Mutating a nanobody against ribonuclease VapC22

The starting design was a nanobody modelled against helices and loops of the bacterial ribonuclease VapC22.

Target: MKLPLCLQVQMMKYLLDTHILLWAASDSPKLNLAIRQILENKNNELYFSVVNIWEIAIKKSIGKLHLPIPTSAFRRLLLENGYRELAITGTHAMATETLPFIHNDPFDRMLIAQAQQEGLLLLSADSKVQAYGDCVAKI

Starting nanobody: EVQLVESGGGLVQPGRSLTLSCAASGFTVSKYNMGWYRQAPGKQRELVAAIFHRFKYYADSVKGRFTISRDNAKNSIYLQMNSLRPEDTALYYCAASEDLGFDYKYWGQGTQVTVSS

Numbering is sequential along each chain. The nanobody's CDR2 residues F52, H53, F55 and Y57 covered a target patch including A25, I69 and L77. In CDR3, D99 formed a salt bridge with target K30, and the backbone hydrogen-bonded to that of target H66. All structures and outcomes here came from computational prediction and assessment of the interface, not from measurement.

The first design changed K to N at position 31, D to K at 99 and D to E at 103. K31 had no steady contact, D99 paired with target K30, and D103 touched target H66. The combination was computed to be strongly unfavorable. No reliable pose emerged, leaving the cause open.

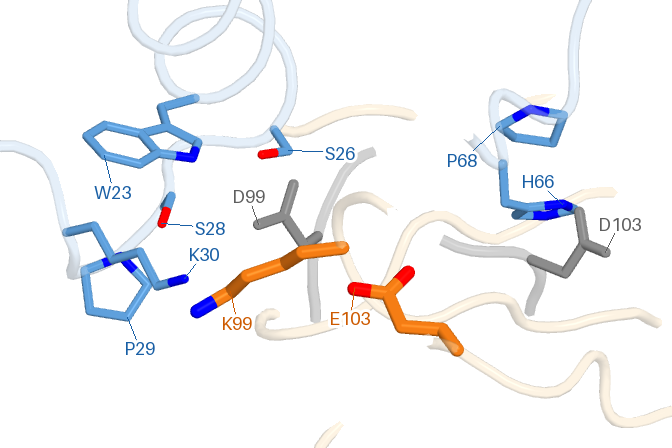
Mutations D99K and D103E near target K30 and H66, with old side chains gray, new ones orange and target residues blue. Each close-up shows one of several predicted models, with close polar atoms joined by dashes; the text counts only contacts that most of the models share.

The second design changed only D to E at position 103, which lay against target H66. This was computed to be favorable and became the current lead. E103 kept that contact, while binder D99 gained a hydrogen bond to target S28 and binder L100 reached target S26. The longer acid may have let CDR3 settle more comfortably.

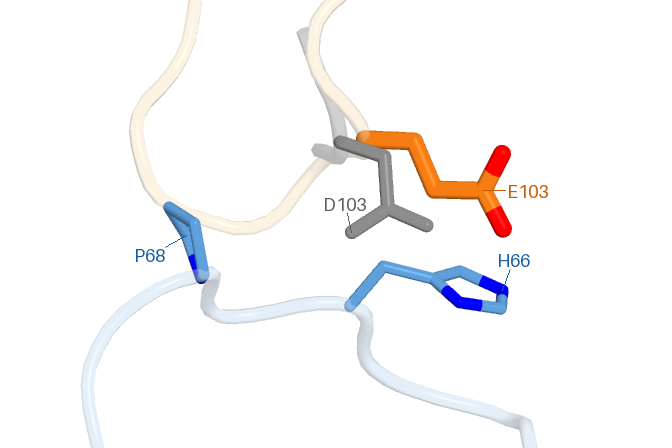
Mutation D103E near target H66 and P68.

The third design changed K to I at position 56, D to K at 99 and Y to F at 104. K56 grazed target L77, D99 engaged target S28 and K30, and Y104 rested on target P68. The effect was computed to be neutral, so the current lead stayed. The pose shifted and K99 formed a salt bridge with target D27, perhaps compensating for the lost pairing.

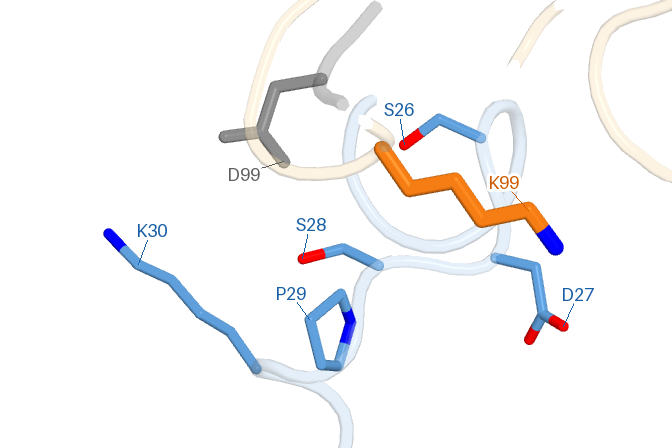
Mutation D99K near target D27, S28 and K30.

The fourth design isolated D to K at position 99, the partner of target S28 and K30. Alone, it was computed to be strongly unfavorable, with no dependable pose. Lysine probably repelled target K30, a cost the third design's other mutations may have offset.

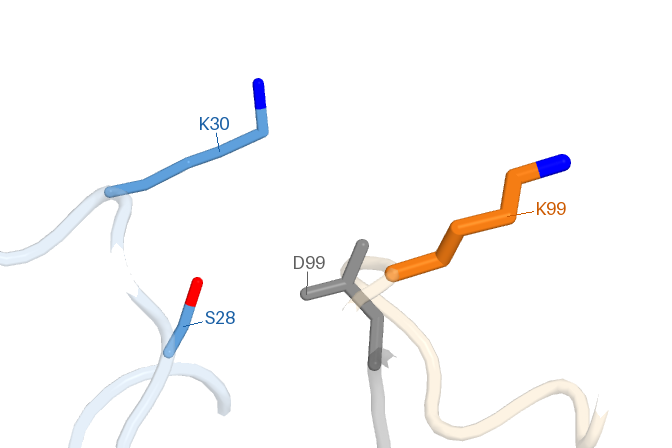
Mutation D99K near target S28 and K30.

The fifth design combined N to H at position 33, R to K at 54 and D to K at 99. N33 brushed target S26, R54 hydrogen-bonded to target N81, and D99 engaged target S28 and K30. The set was computed to be highly unfavorable. The nanobody could not be placed reliably, which the charge reversal alone might explain.

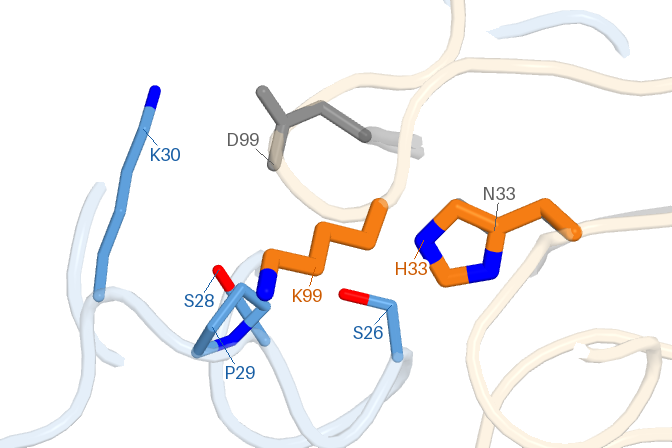
Mutations D99K and N33H, laid onto the earlier pose near target S26 and K30.

The sixth design changed N to D at position 33, F to Y at 52 and R to Q at 54. N33 skimmed target S26, F52 touched target A25 and I69, and R54 bonded to target N81. Computed to be favorable, it became the current lead. D33 hydrogen-bonded to target S26, and Y52 stayed on target I69. Q54 lay against target A24, bonding to target Y83 and, through its backbone, to target A25. Binder H53 also gained a backbone bond to target A25. Together these bonds plausibly outweighed the loss of binder D99's salt bridge, though no single mutation could be credited.

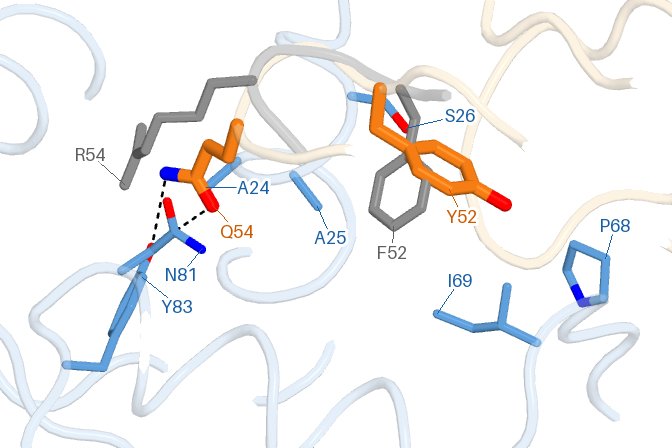
Mutations R54Q and F52Y near target A25, I69 and Y83.

The seventh design changed D to H at position 33 and D to K at 99, which hydrogen-bonded to target S26 and S28 respectively. The pair was computed to be strongly unfavorable and gave no convincing pose. Both replacements were larger and neither was acidic, probably a poor match for these serines.

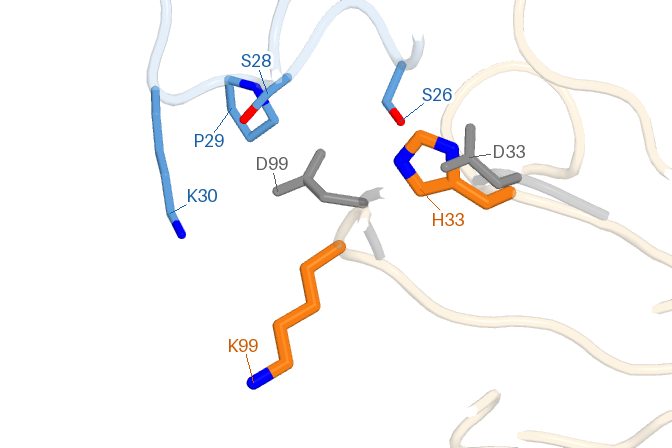
Mutations D99K and D33H, laid onto the earlier pose near target S26 and S28.

The eighth design changed Y to F at position 52, D to K at 99 and Y to F at 104. Y52 touched target I69, D99 target S26 and S28, and Y104 target P68. It was computed to be highly unfavorable. Both phenylalanines kept their packing, but K99 only grazed target S26, and binder D33 lost its bond there. The damage probably lay in these polar contacts.

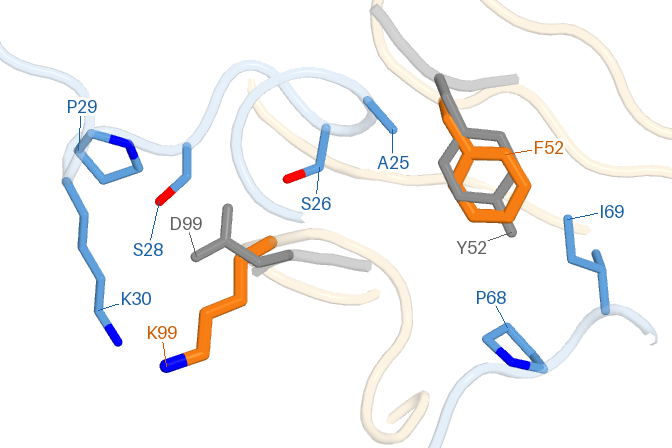
Mutations Y52F and D99K near target S26, S28 and I69.

The ninth design changed E to T at position 98 and L to A at 100. E98 had no lasting contact, whereas L100 sat among target L22, L67, P68 and F74. The result was computed to be strongly unfavorable, with no reliable pose. Contacts alone could not distinguish lost packing from an altered loop shape.

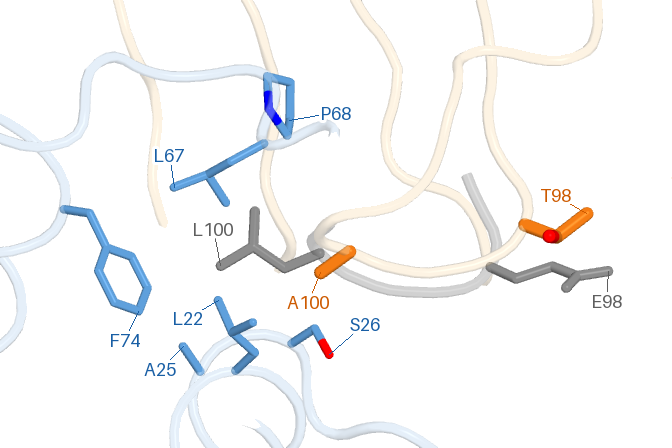
Mutations L100A and E98T near target L22, L67 and F74.

The tenth design changed D to H at position 33, Y to F at 52 and D to K at 99, whose target partners included S26, I69 and S28 respectively. These mutations were computed to be highly unfavorable. No dependable pose remained, perhaps again because both aspartates were gone.

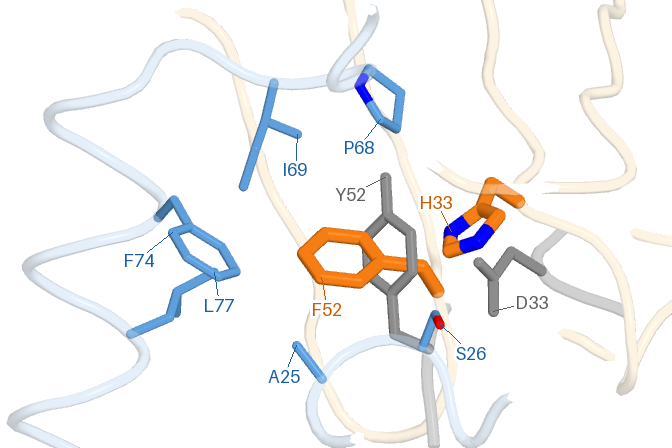
Mutations Y52F and D33H near target S26 and I69.

The eleventh design changed H to M at position 53, Q to I at 54 and E to V at 103. H53 touched target S26 and D27, Q54 bonded to target Y83, and E103 to target H66. The set was computed to be strongly unfavorable. All three replacements still touched the target, but their nonpolar side chains could not maintain those hydrogen bonds. Binder D33 also lost its bond to target S26. Packing apparently could not replace the polar interactions.

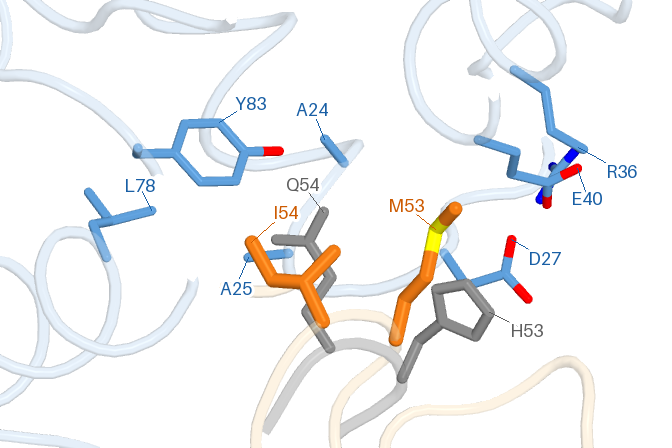
Mutations H53M and Q54I near target A25, E40 and Y83.

The twelfth design changed Q to K at position 54 and L to D at 100. Q54 contacted target A24, A25 and Y83, and L100 the hydrophobic patch around target L22. It was computed to be highly unfavorable and lacked a convincing pose. Burying new charges was probably costly.

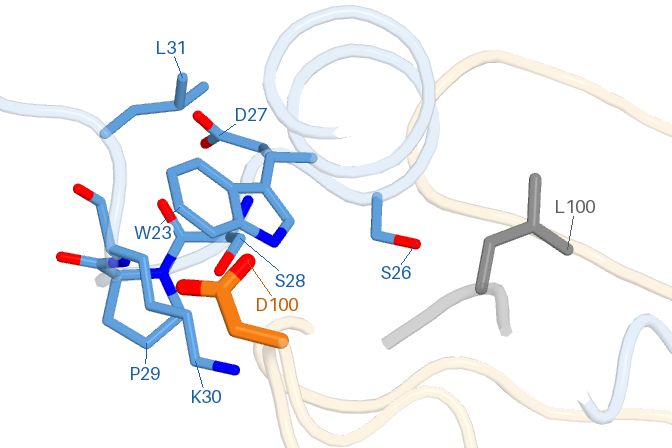
Mutation L100D, laid onto the earlier pose near target S26, D27 and K30.

The thirteenth design changed K to I at position 56 and L to A at 100. K56 grazed target L77, and L100 touched target L22, L67, P68 and F74. The pair was computed to be favorable and became the current lead. I56 remained peripheral, while A100 kept contact with target L22 and a backbone bond to target S26. Binder D99 regained its salt bridge to target K30, and binder L47 its contact with target I69. A smaller residue may have let the loop reseat, although neither mutation was isolated. The ninth design's result therefore probably depended on its mutation at 98 or its lack of I56.

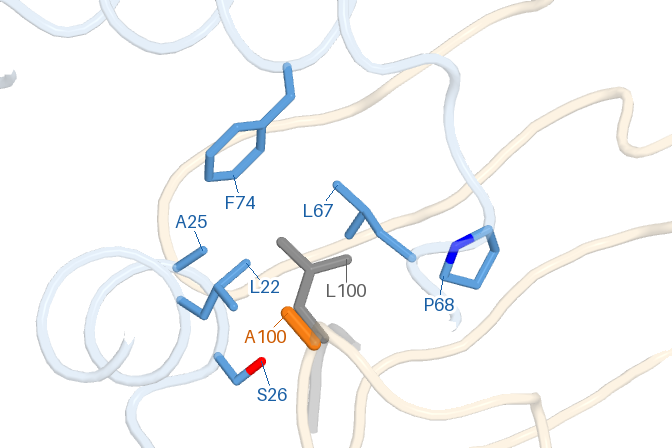
Mutation L100A near target L22, S26 and F74.

The fourteenth design changed D to N at position 33, Q to R at 54 and A to D at 100, whose target partners included S26, Y83 and L22 respectively. This was computed to be strongly unfavorable. N33 lacked the bond to target S26, and R54 the backbone bond to target A25. D100 left target L22 and took over target K30 from binder D99, so its new salt bridge likely added little.

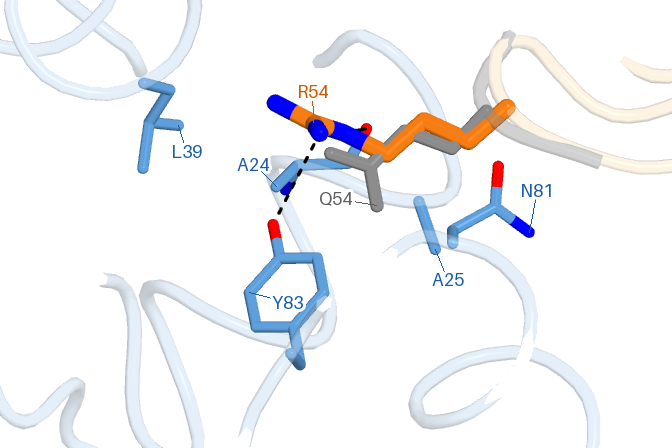
Mutation Q54R near target A24, A25 and Y83.

The fifteenth design changed only D to I at position 33, which hydrogen-bonded to target S26. The mutation was computed to be highly unfavorable, leaving no reliable pose. Branched, nonpolar isoleucine cannot accept that bond, suggesting that this site preferred a small polar residue.

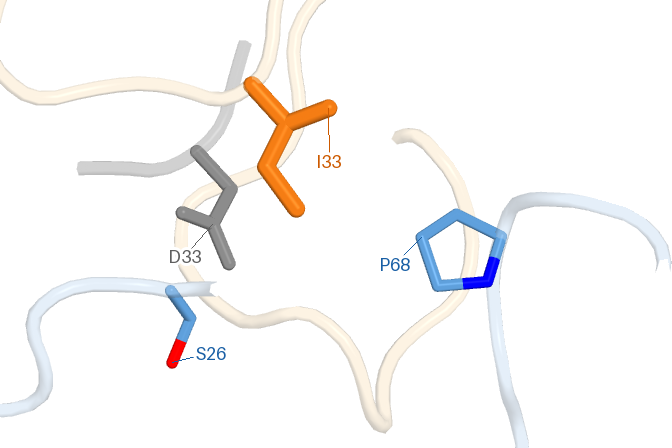
Mutation D33I near target S26 and P68.

The sixteenth design changed F to L at position 55 and D to T at 99. F55 lay against target A25, F74 and L77, and D99 engaged target S28 and K30. Computed to be strongly unfavorable, it yielded no dependable pose. Losing the ring, the charge or both could have been responsible.

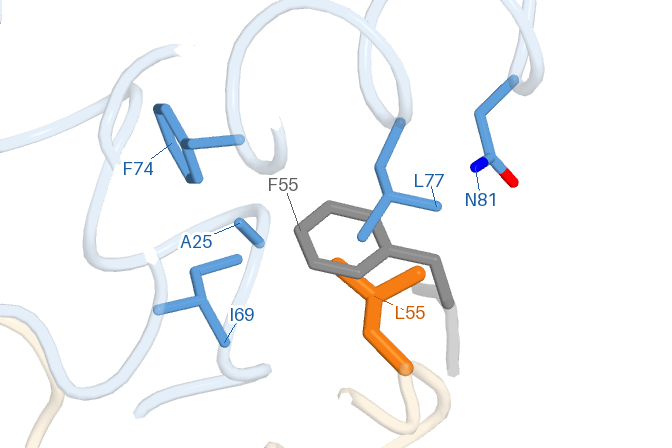
Mutation F55L near target A25, F74 and L77.

The seventeenth design changed D to Y at position 33, Y to A at 57 and E to L at 103. D33 bonded to target S26, Y57 covered target I69, P70 and A73, and E103 bonded to target H66. The combination was computed to be highly unfavorable. No convincing pose emerged, plausibly because hydrogen bonds and aromatic packing were removed together.

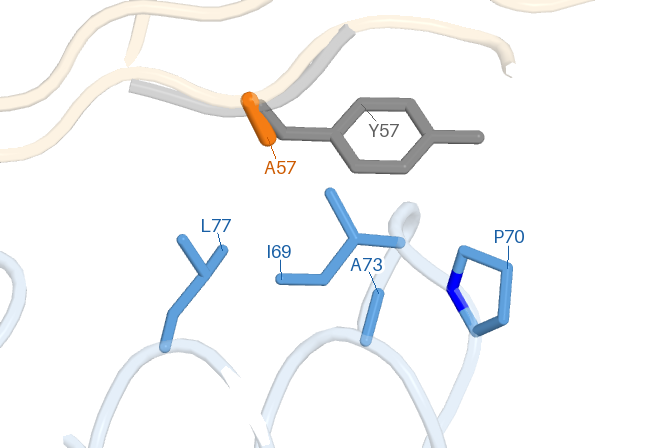
Mutation Y57A, laid onto the earlier pose near target I69, P70 and A73.

The best overall was the thirteenth design, carrying the new residues D33, Y52, Q54, I56, A100 and E103. It was computed to be far more favorable than the start, with a confidently predicted interface.

Final nanobody: EVQLVESGGGLVQPGRSLTLSCAASGFTVSKYDMGWYRQAPGKQRELVAAIYHQFIYYADSVKGRFTISRDNAKNSIYLQMNSLRPEDTALYYCAASEDAGFEYKYWGQGTQVTVSS

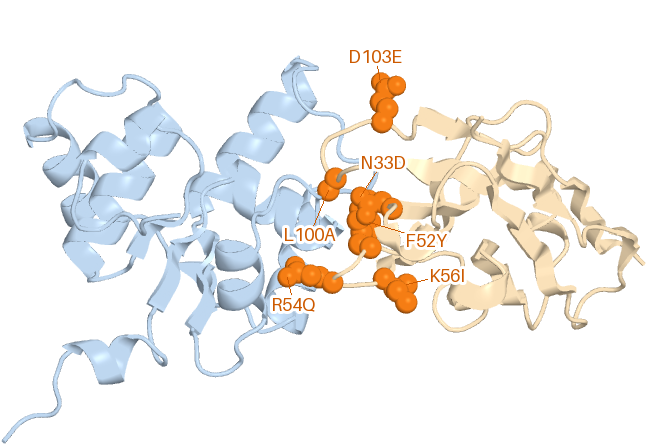
The final complex, with the target pale blue, the nanobody pale orange and its mutated side chains as orange spheres.

The predictions favored aromatic packing combined with well-placed polar contacts. Binder rings at 52, 55, 57 and 104 covered the hydrophobic surface around target P68, I69, F74 and L77. Aspartate suited position 33 beside target S26, and position 99 beside target S28 and K30. Glutamine at 54 suited target A25 and Y83, glutamate at 103 suited target H66, and alanine sufficed at 100 alongside binder I56. The predictions argued against isoleucine at 33 and, in nearly every setting, lysine at 99. Less certainly, because the mutations came in combinations, they disfavored rings at 33, aspartate at 100, positive charge at 54, smaller residues at 55 or 57, and nonpolar residues at 54 or 103.